Variants of a minibinder against UPF0235 protein Ga0061063_1888

The target is the UPF0235 protein Ga0061063_1888, from Pseudomonadota.

Target sequence: MKTWLAVQDGTLRITLYVQPGARKTELAGEHDGALKIRLAAPPVDGKANAALVLWLAEALGVPRRCVCLVSGERSRNKLLVVDAPITADEVVARLAG

Starting binder sequence: SDYELDEMTEALADVAEAYEEGELTPEAVLRTARRMRRLYRAAPESIKEDAQYAFEQFRKVAMAYLEKVGREDLADEVSLYR

Predicted starting complex, target first:
Amino acid sequence: MKTWLAVQDGTLRITLYVQPGARKTELAGEHDGALKIRLAAPPVDGKANAALVLWLAEALGVPRRCVCLVSGERSRNKLLVVDAPITADEVVARLAG
Amino acid sequence: SDYELDEMTEALADVAEAYEEGELTPEAVLRTARRMRRLYRAAPESIKEDAQYAFEQFRKVAMAYLEKVGREDLADEVSLYR
Repeated sequence: MKTWLAVQDGTLRITLYVQPGARKTELAGEHDGALKIRLAAPPVDGKANAALVLWLAEALGVPRRCVCLVSGERSRNKLLVVDAPITADEVVARLAG
Repeated sequence: SDYELDEMTEALADVAEAYEEGELTPEAVLRTARRMRRLYRAAPESIKEDAQYAFEQFRKVAMAYLEKVGREDLADEVSLYR
């Protein structure tokens, strides 16, 4: 249903398009099928990925350890995996609802 | 519309990536500054603070680069109000 969300092997996979250097973190629609996020983290110095993981964990209400960046460490196109007792419908409600 | 903000945040990301990859040039910095000023001036009032913040983040990266390559003489060229 959502192009940015998939269930595989009992985990949730979320595809994000990330723009760092924003004044506040906010979702900004979709970009080529990915969920677009403006991220309040510096555009340099390597802290954007950690800020993204923390933000997603808080947005979904899951422990930080359940959220992993699995692709796109140096790309705006990032794939995150969430291994927690949360459903795809709950993810959609919390991120798109 | 967030068009101007989207374009400015893309330009900032492009410059930041080029900086970290060692691929930035003074010409790219100046070109980006002109583009971001144009977008800032066109931005509607509702996003003006966000656009200003994006430009400030760009200027931080630009000045870090210009100082690294010994071109602080270009500092005025990357000012928002040039």

Nothing here was measured: every structure and outcome comes from a computational prediction.

The first design makes two substitutions in the binder's first helix, Glu10Tyr and Leu12Ile. In the starting binder, Glu10 hydrogen bonds to the target's Tyr17 and Gln19 and forms a salt bridge with its Arg76, while Leu12 rests against target Gly21 and Pro43. Carrying both, the binder is predicted to attach far less firmly. No reliable bound arrangement emerges, so although losing the acid is a plausible cause, neither change can be singled out. The starting binder remains the parent, meaning the best design so far, on which the next is built.

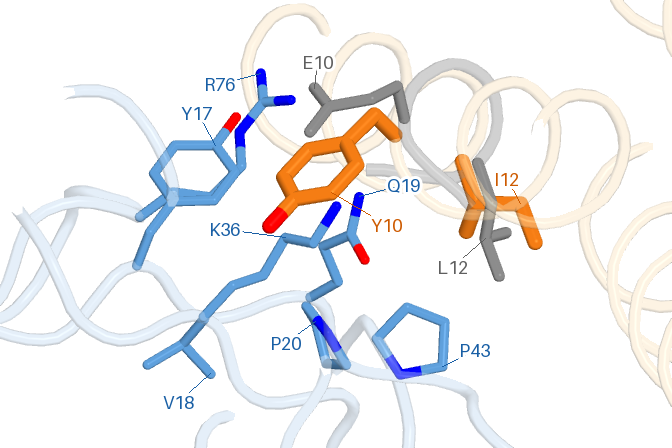
Glu10Tyr and Leu12Ile laid onto the parent's pose, with old side chains in gray, new ones in orange, and target residues including Tyr17, Gln19, Pro43 and Arg76 in blue. These views use one predicted model apiece and draw its polar contacts as dashes; the discussion ignores those that don't recur across predictions.

Leu12Met changes only the leucine that lies against target Gly21 and Pro43. Introducing it is expected to lower binding. Methionine keeps both contacts and adds target Pro20, but the binder's Tyr53 and Gln57 lose touch with Gly21, and its Glu20 moves from target Val44 to Arg74. The longer side chain may nudge the surrounding interface out of place. The parent stays.

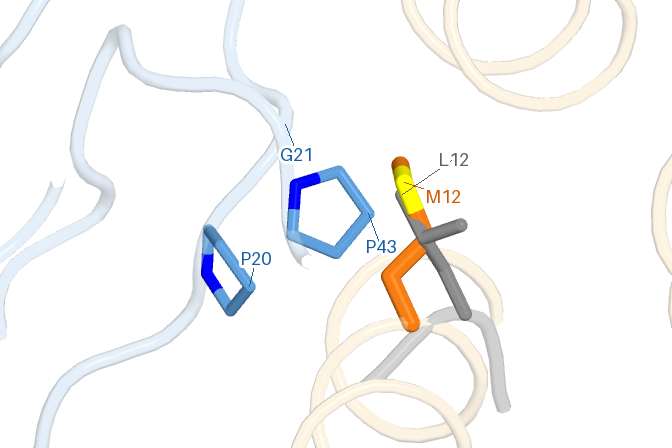
Leu12Met beside target Pro20, Gly21 and Pro43.

Glu10Asp shortens by one carbon the acid that touches target Tyr17, Gln19 and Arg76. Predicted affinity goes up. Aspartate keeps all three partners and adds a backbone hydrogen bond to Arg76. Nearby, the binder's Asp6 takes over from Thr9 in hydrogen bonding to Gln19, and gives up its salt bridge with target Arg38. A shorter acid probably lets the helix sit more snugly while keeping its charge. This design becomes the parent.

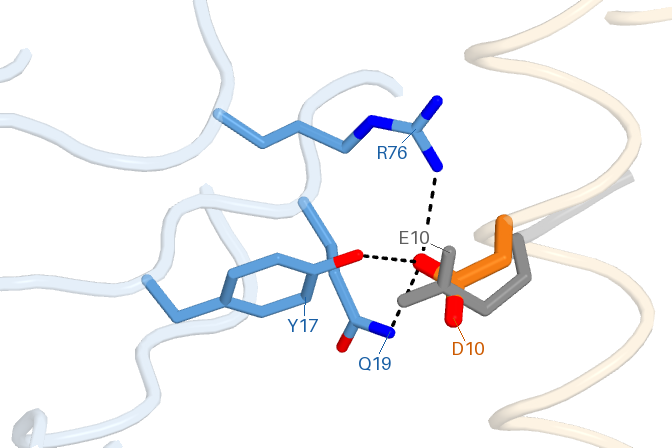
Glu10Asp with target Tyr17, Gln19 and Arg76.

The next design pairs Glu49Gln with Tyr53Asp in the binder's third helix. Glu49 forms a salt bridge with Arg23 in a target loop, and Tyr53 lies over that loop's Ala22 and Arg23. With this pair, the binder is modelled as holding on much less firmly, and it has no dependable placement on the target. Trading a broad ring for a small acid may remove important packing, though this design cannot separate the two changes. The pair is dropped.

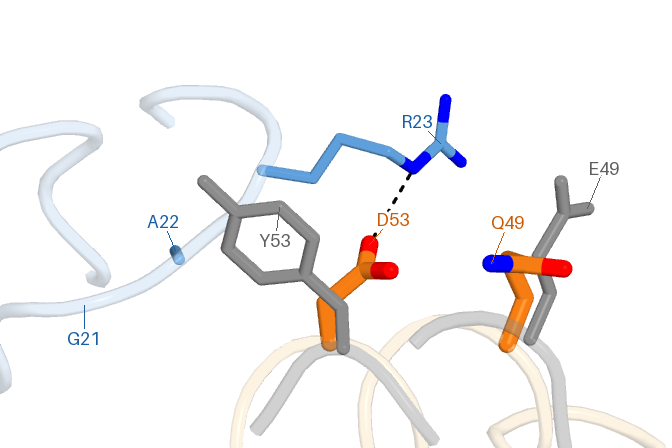
Tyr53Asp and Glu49Gln near target Gly21, Ala22 and Arg23.

Asp14Glu lengthens a first-helix acid that forms a salt bridge with target Arg76. Introducing it is predicted to lower binding sharply. Despite having the same charge, glutamate only grazes Arg76, and the binder's Asp10 loses its backbone hydrogen bond to that arginine. The acids around Arg76 seem to need a particular reach as well as a negative charge. Asp14 stays.

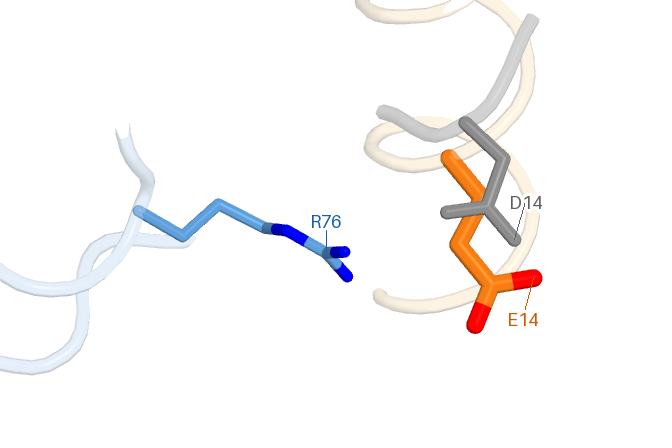
Asp14Glu beside target Arg76.

Asp2Trp sits in the loop at the binder's N terminus, where aspartate pairs with Arg38 on a target strand. Computed affinity goes down. Tryptophan leans against Arg38 but cannot offer it a charge, and the binder's Asp6 picks up a salt bridge to Arg38 while losing its hydrogen bond to target Gln19. Aromatic packing appears to be a poor exchange for the ion pair here, and the parent is unchanged.

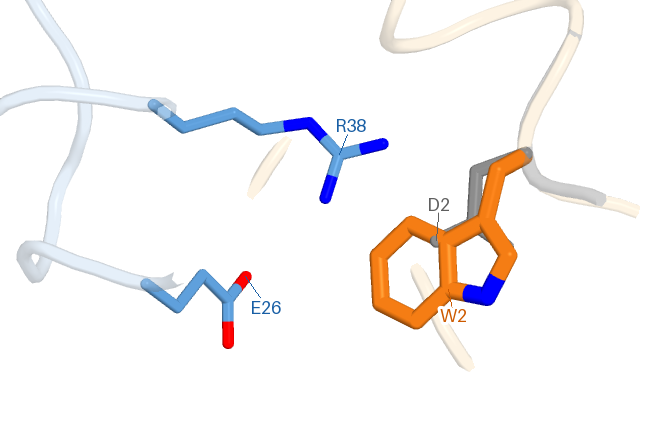
Asp2Trp with target Glu26 and Arg38.

Ala13Gly and Tyr53Leu come together, altering a first-helix alanine that touches target Arg76 and the third-helix ring over target Ala22 and Arg23. Carrying them, the binder is expected to attach far more weakly. The prediction gives no trustworthy complex to inspect. Glycine tends to destabilize helices and leucine lacks a flat aromatic face, so either or both could be responsible. Neither is kept.

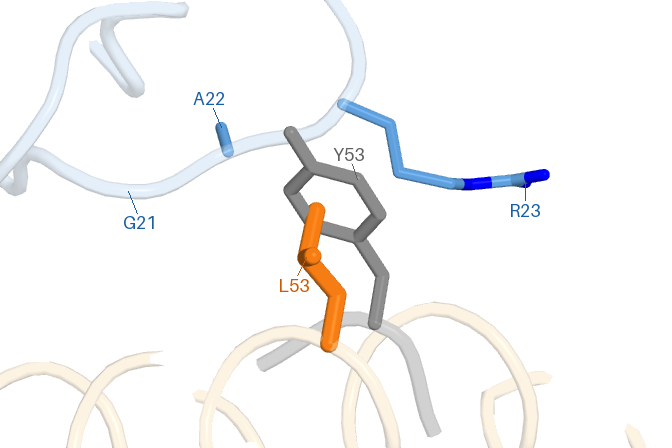
Tyr53Leu near target Gly21, Ala22 and Arg23.

Tyr53His, on its own, replaces the same tyrosine over target Ala22 and Arg23. Introducing it leaves predicted binding essentially intact. Histidine covers both residues and adds a hydrogen bond to the backbone of Ala22, which suggests that a smaller flat ring can do much the same job. With no clear advantage to the swap, the parent keeps tyrosine.

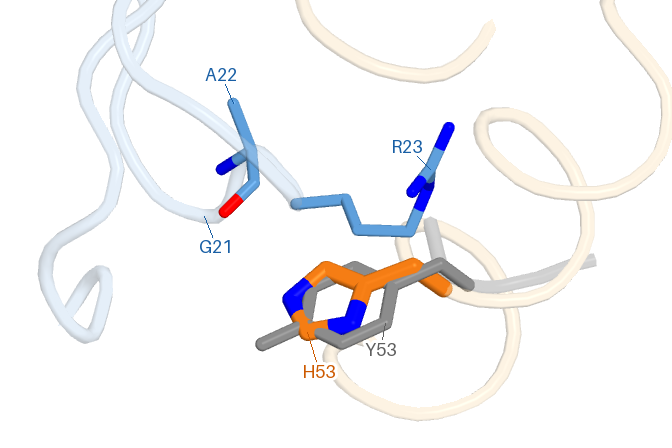
Tyr53His with target Gly21, Ala22 and Arg23.

Glu49Asp and Gln57His both fall in the third helix, where Glu49 pairs with target Arg23 and Gln57 sits against target Gly21. Predicted affinity drops steeply. The binder's position becomes uncertain, so contacts cannot explain the result. The shorter acid might fall short of Arg23, or the ring might crowd the loop at Gly21. The parent stays.

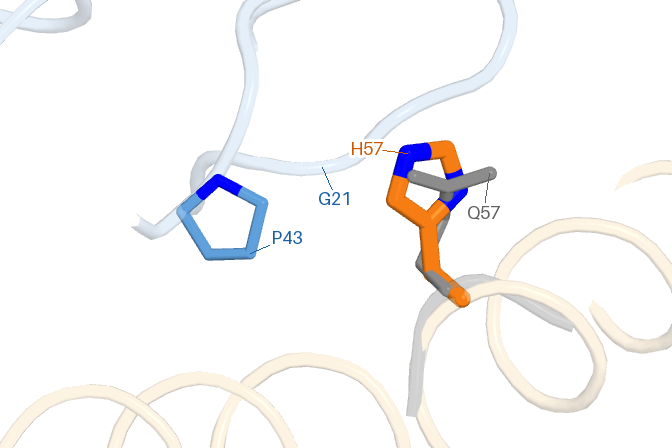
Gln57His near target Gly21 and Pro43.

Another third-helix design combines Glu49Gln with Ala64Arg. Glu49 has its salt bridge to target Arg23, while Ala64 makes no lasting contact with the target. Carrying these two, the binder is predicted to attach more firmly. Gln49 still lies against Arg23, now with a hydrogen bond, and Arg64 forms a salt bridge with target Asp45, although the binder's Glu20 also ends up near that like charge. The new ion pair is a likely contributor, but neither substitution is tested alone, so the credit belongs to the pair. Both join Glu10Asp in the new parent.

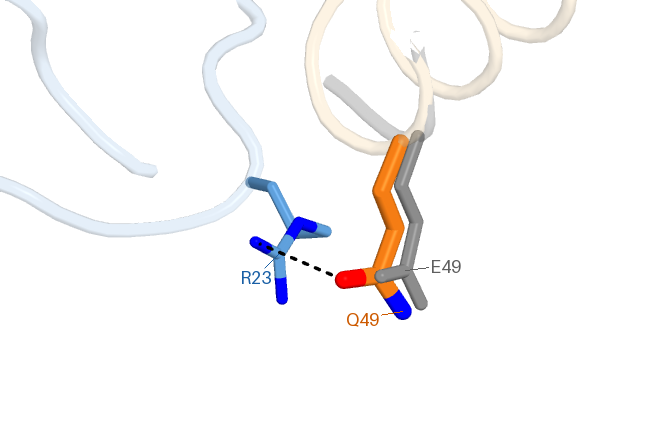
Glu49Gln beside target Arg23.

Leu12Phe with Tyr53Asp changes the leucine on target Pro43 and the tyrosine that, in this parent, spans target Gly21, Ala22 and Arg23. Introducing them is expected to lower binding greatly, and no convincing docked structure results. Phenylalanine may be too bulky, and aspartate may leave the loop uncovered. Both designs containing Tyr53Asp fare badly, which casts suspicion on it without isolating it. The pair is set aside.

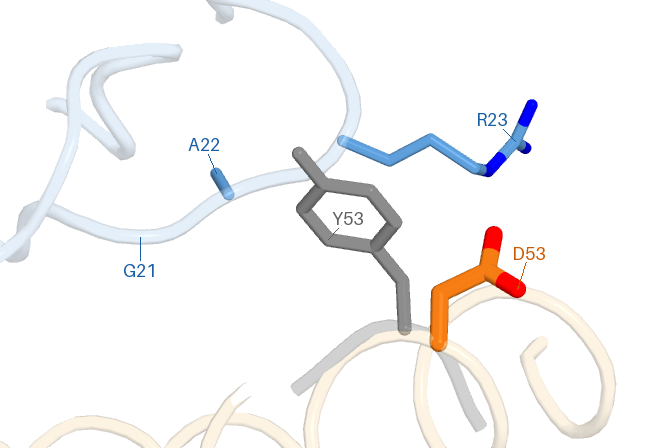
Tyr53Asp laid onto the parent's pose, with target Gly21, Ala22 and Arg23.

Tyr53His returns on the current parent, replacing the ring that covers target Gly21 through Arg23. Computed affinity is about level. Histidine again touches Ala22 and Arg23 and hydrogen bonds to the Ala22 backbone, which may offset its missing contact with Gly21. Tyrosine is retained.

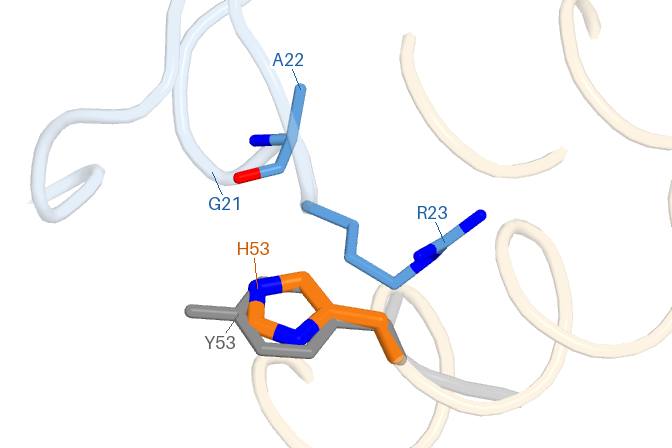
Tyr53His beside target Gly21, Ala22 and Arg23.

Ala13Met puts a long side chain in place of the first-helix methyl group that meets target Arg76. With it, the binder is modelled as attaching less firmly. Methionine touches target Pro20 as well as Arg76, but the binder's Asp6 loses its hydrogen bond to target Gln19, and its Asp10 loses the backbone bond to Arg76. The extra bulk probably gets in the way of the helix's close approach. Alanine stays.

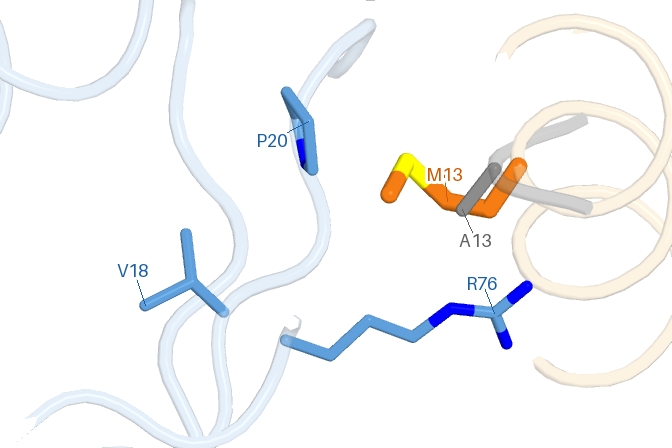
Ala13Met with target Val18, Pro20 and Arg76.

Thr9Leu replaces a first-helix threonine that rests on target Gln19 and hydrogen bonds to it. Introducing it is predicted to raise binding by a large margin. Leucine gives up the hydrogen bond but stays against Gln19 and also reaches target Ala22 and Arg38. The binder's Asp6 now engages Gln19 through a backbone hydrogen bond. Leucine likely fills space that threonine leaves open, and it is generally better suited to a helix. This design becomes the parent.

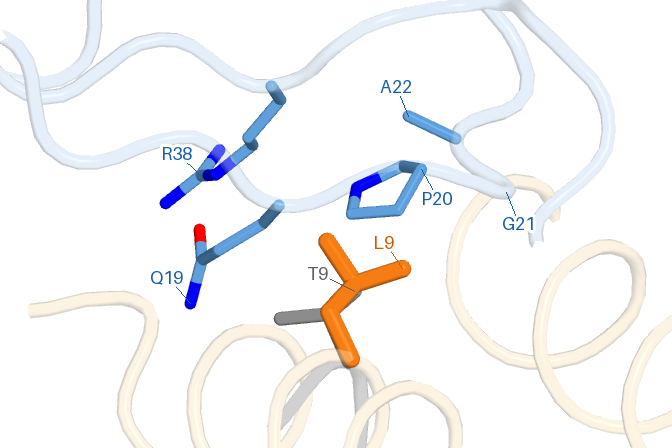
Thr9Leu among target Gln19, Pro20, Gly21, Ala22 and Arg38.

Asp50Tyr removes a third-helix acid that pairs with target Arg23 but also lies near the target's negatively charged Glu26. Predicted affinity hardly moves. Tyrosine lies along target Arg23 and Lys24, so the lost salt bridge may be balanced by new packing and relief from repulsion. The parent keeps Asp50.

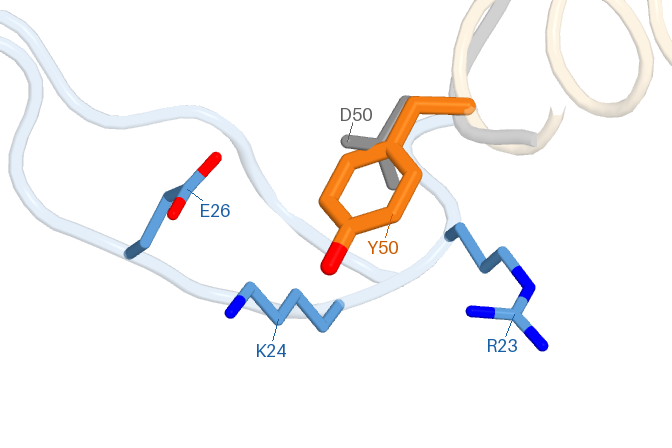
Asp50Tyr with target Arg23, Lys24 and Glu26.

Leu12Ala trims the first-helix leucine that rests on target Pro43. Carrying it, the binder is expected to attach less firmly. Alanine makes no consistent contact with the target. The binder's Tyr53 slips off target Gly21, and its Glu20 leaves target Val44 and Asp45 for Arg74. Similar shifts accompany methionine at this position, suggesting that leucine's size helps seat both helices. Leucine stays.

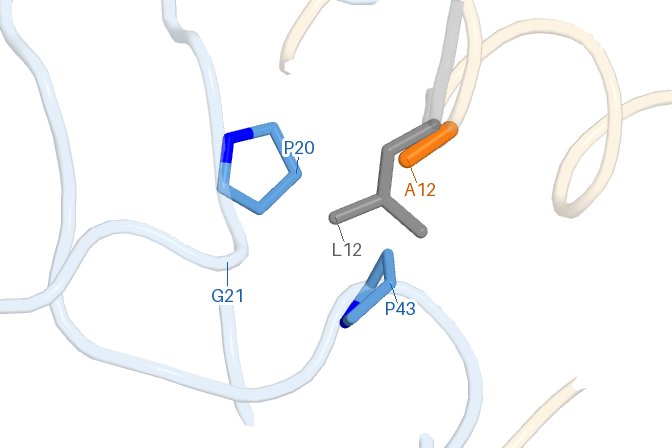
Leu12Ala near target Pro20, Gly21 and Pro43.

The best design overall carries Thr9Leu, Glu10Asp, Glu49Gln and Ala64Arg. It is predicted to bind far better than the starting binder, with a confidently modelled interface.

Final binder sequence: SDYELDEMLDALADVAEAYEEGELTPEAVLRTARRMRRLYRAAPESIKQDAQYAFEQFRKVAMRYLEKVGREDLADEVSLYR

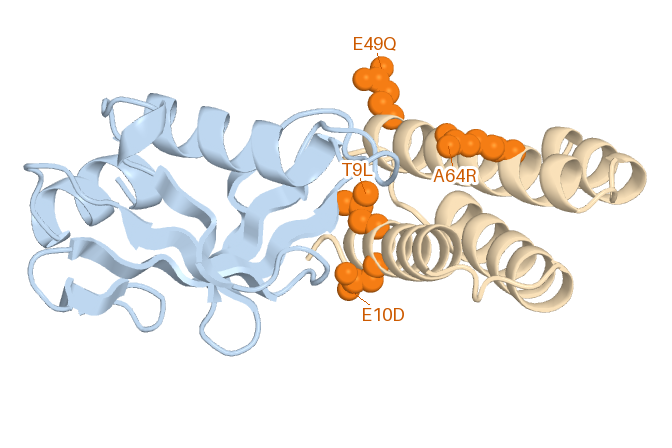
The whole final complex, with the target in pale blue, the binder in pale orange, and side chains that differ from the start as orange spheres.

The predictions favor a binder whose first helix brings acids to the target's basic side chains. Binder Asp10, Asp14 and Glu17 gather around target Arg76, with Asp10 also bonding to target Tyr17 and Gln19. Binder Asp6 pairs with target Lys36 and Arg38, and Asp2 in the preceding loop with Arg38. Length matters, since aspartate outranks glutamate at both 10 and 14. Among these acids, the predictions favor nonpolar side chains of matched size: leucine at 9 against target Gln19, Ala22 and Arg38, leucine at 12 on target Pro43, and a small alanine at 13.

On the third helix, they favor a flat ring at 53, either tyrosine or histidine, over target Ala22 and Arg23. Arginine at 64, facing target Asp45, is favored in combination with glutamine at 49, while position 50 accepts aspartate or tyrosine. They argue against tryptophan at 2, methionine or alanine at 12, methionine at 13 and especially glutamate at 14. Removing the ring at 53 also looks risky, though that evidence comes only from paired substitutions.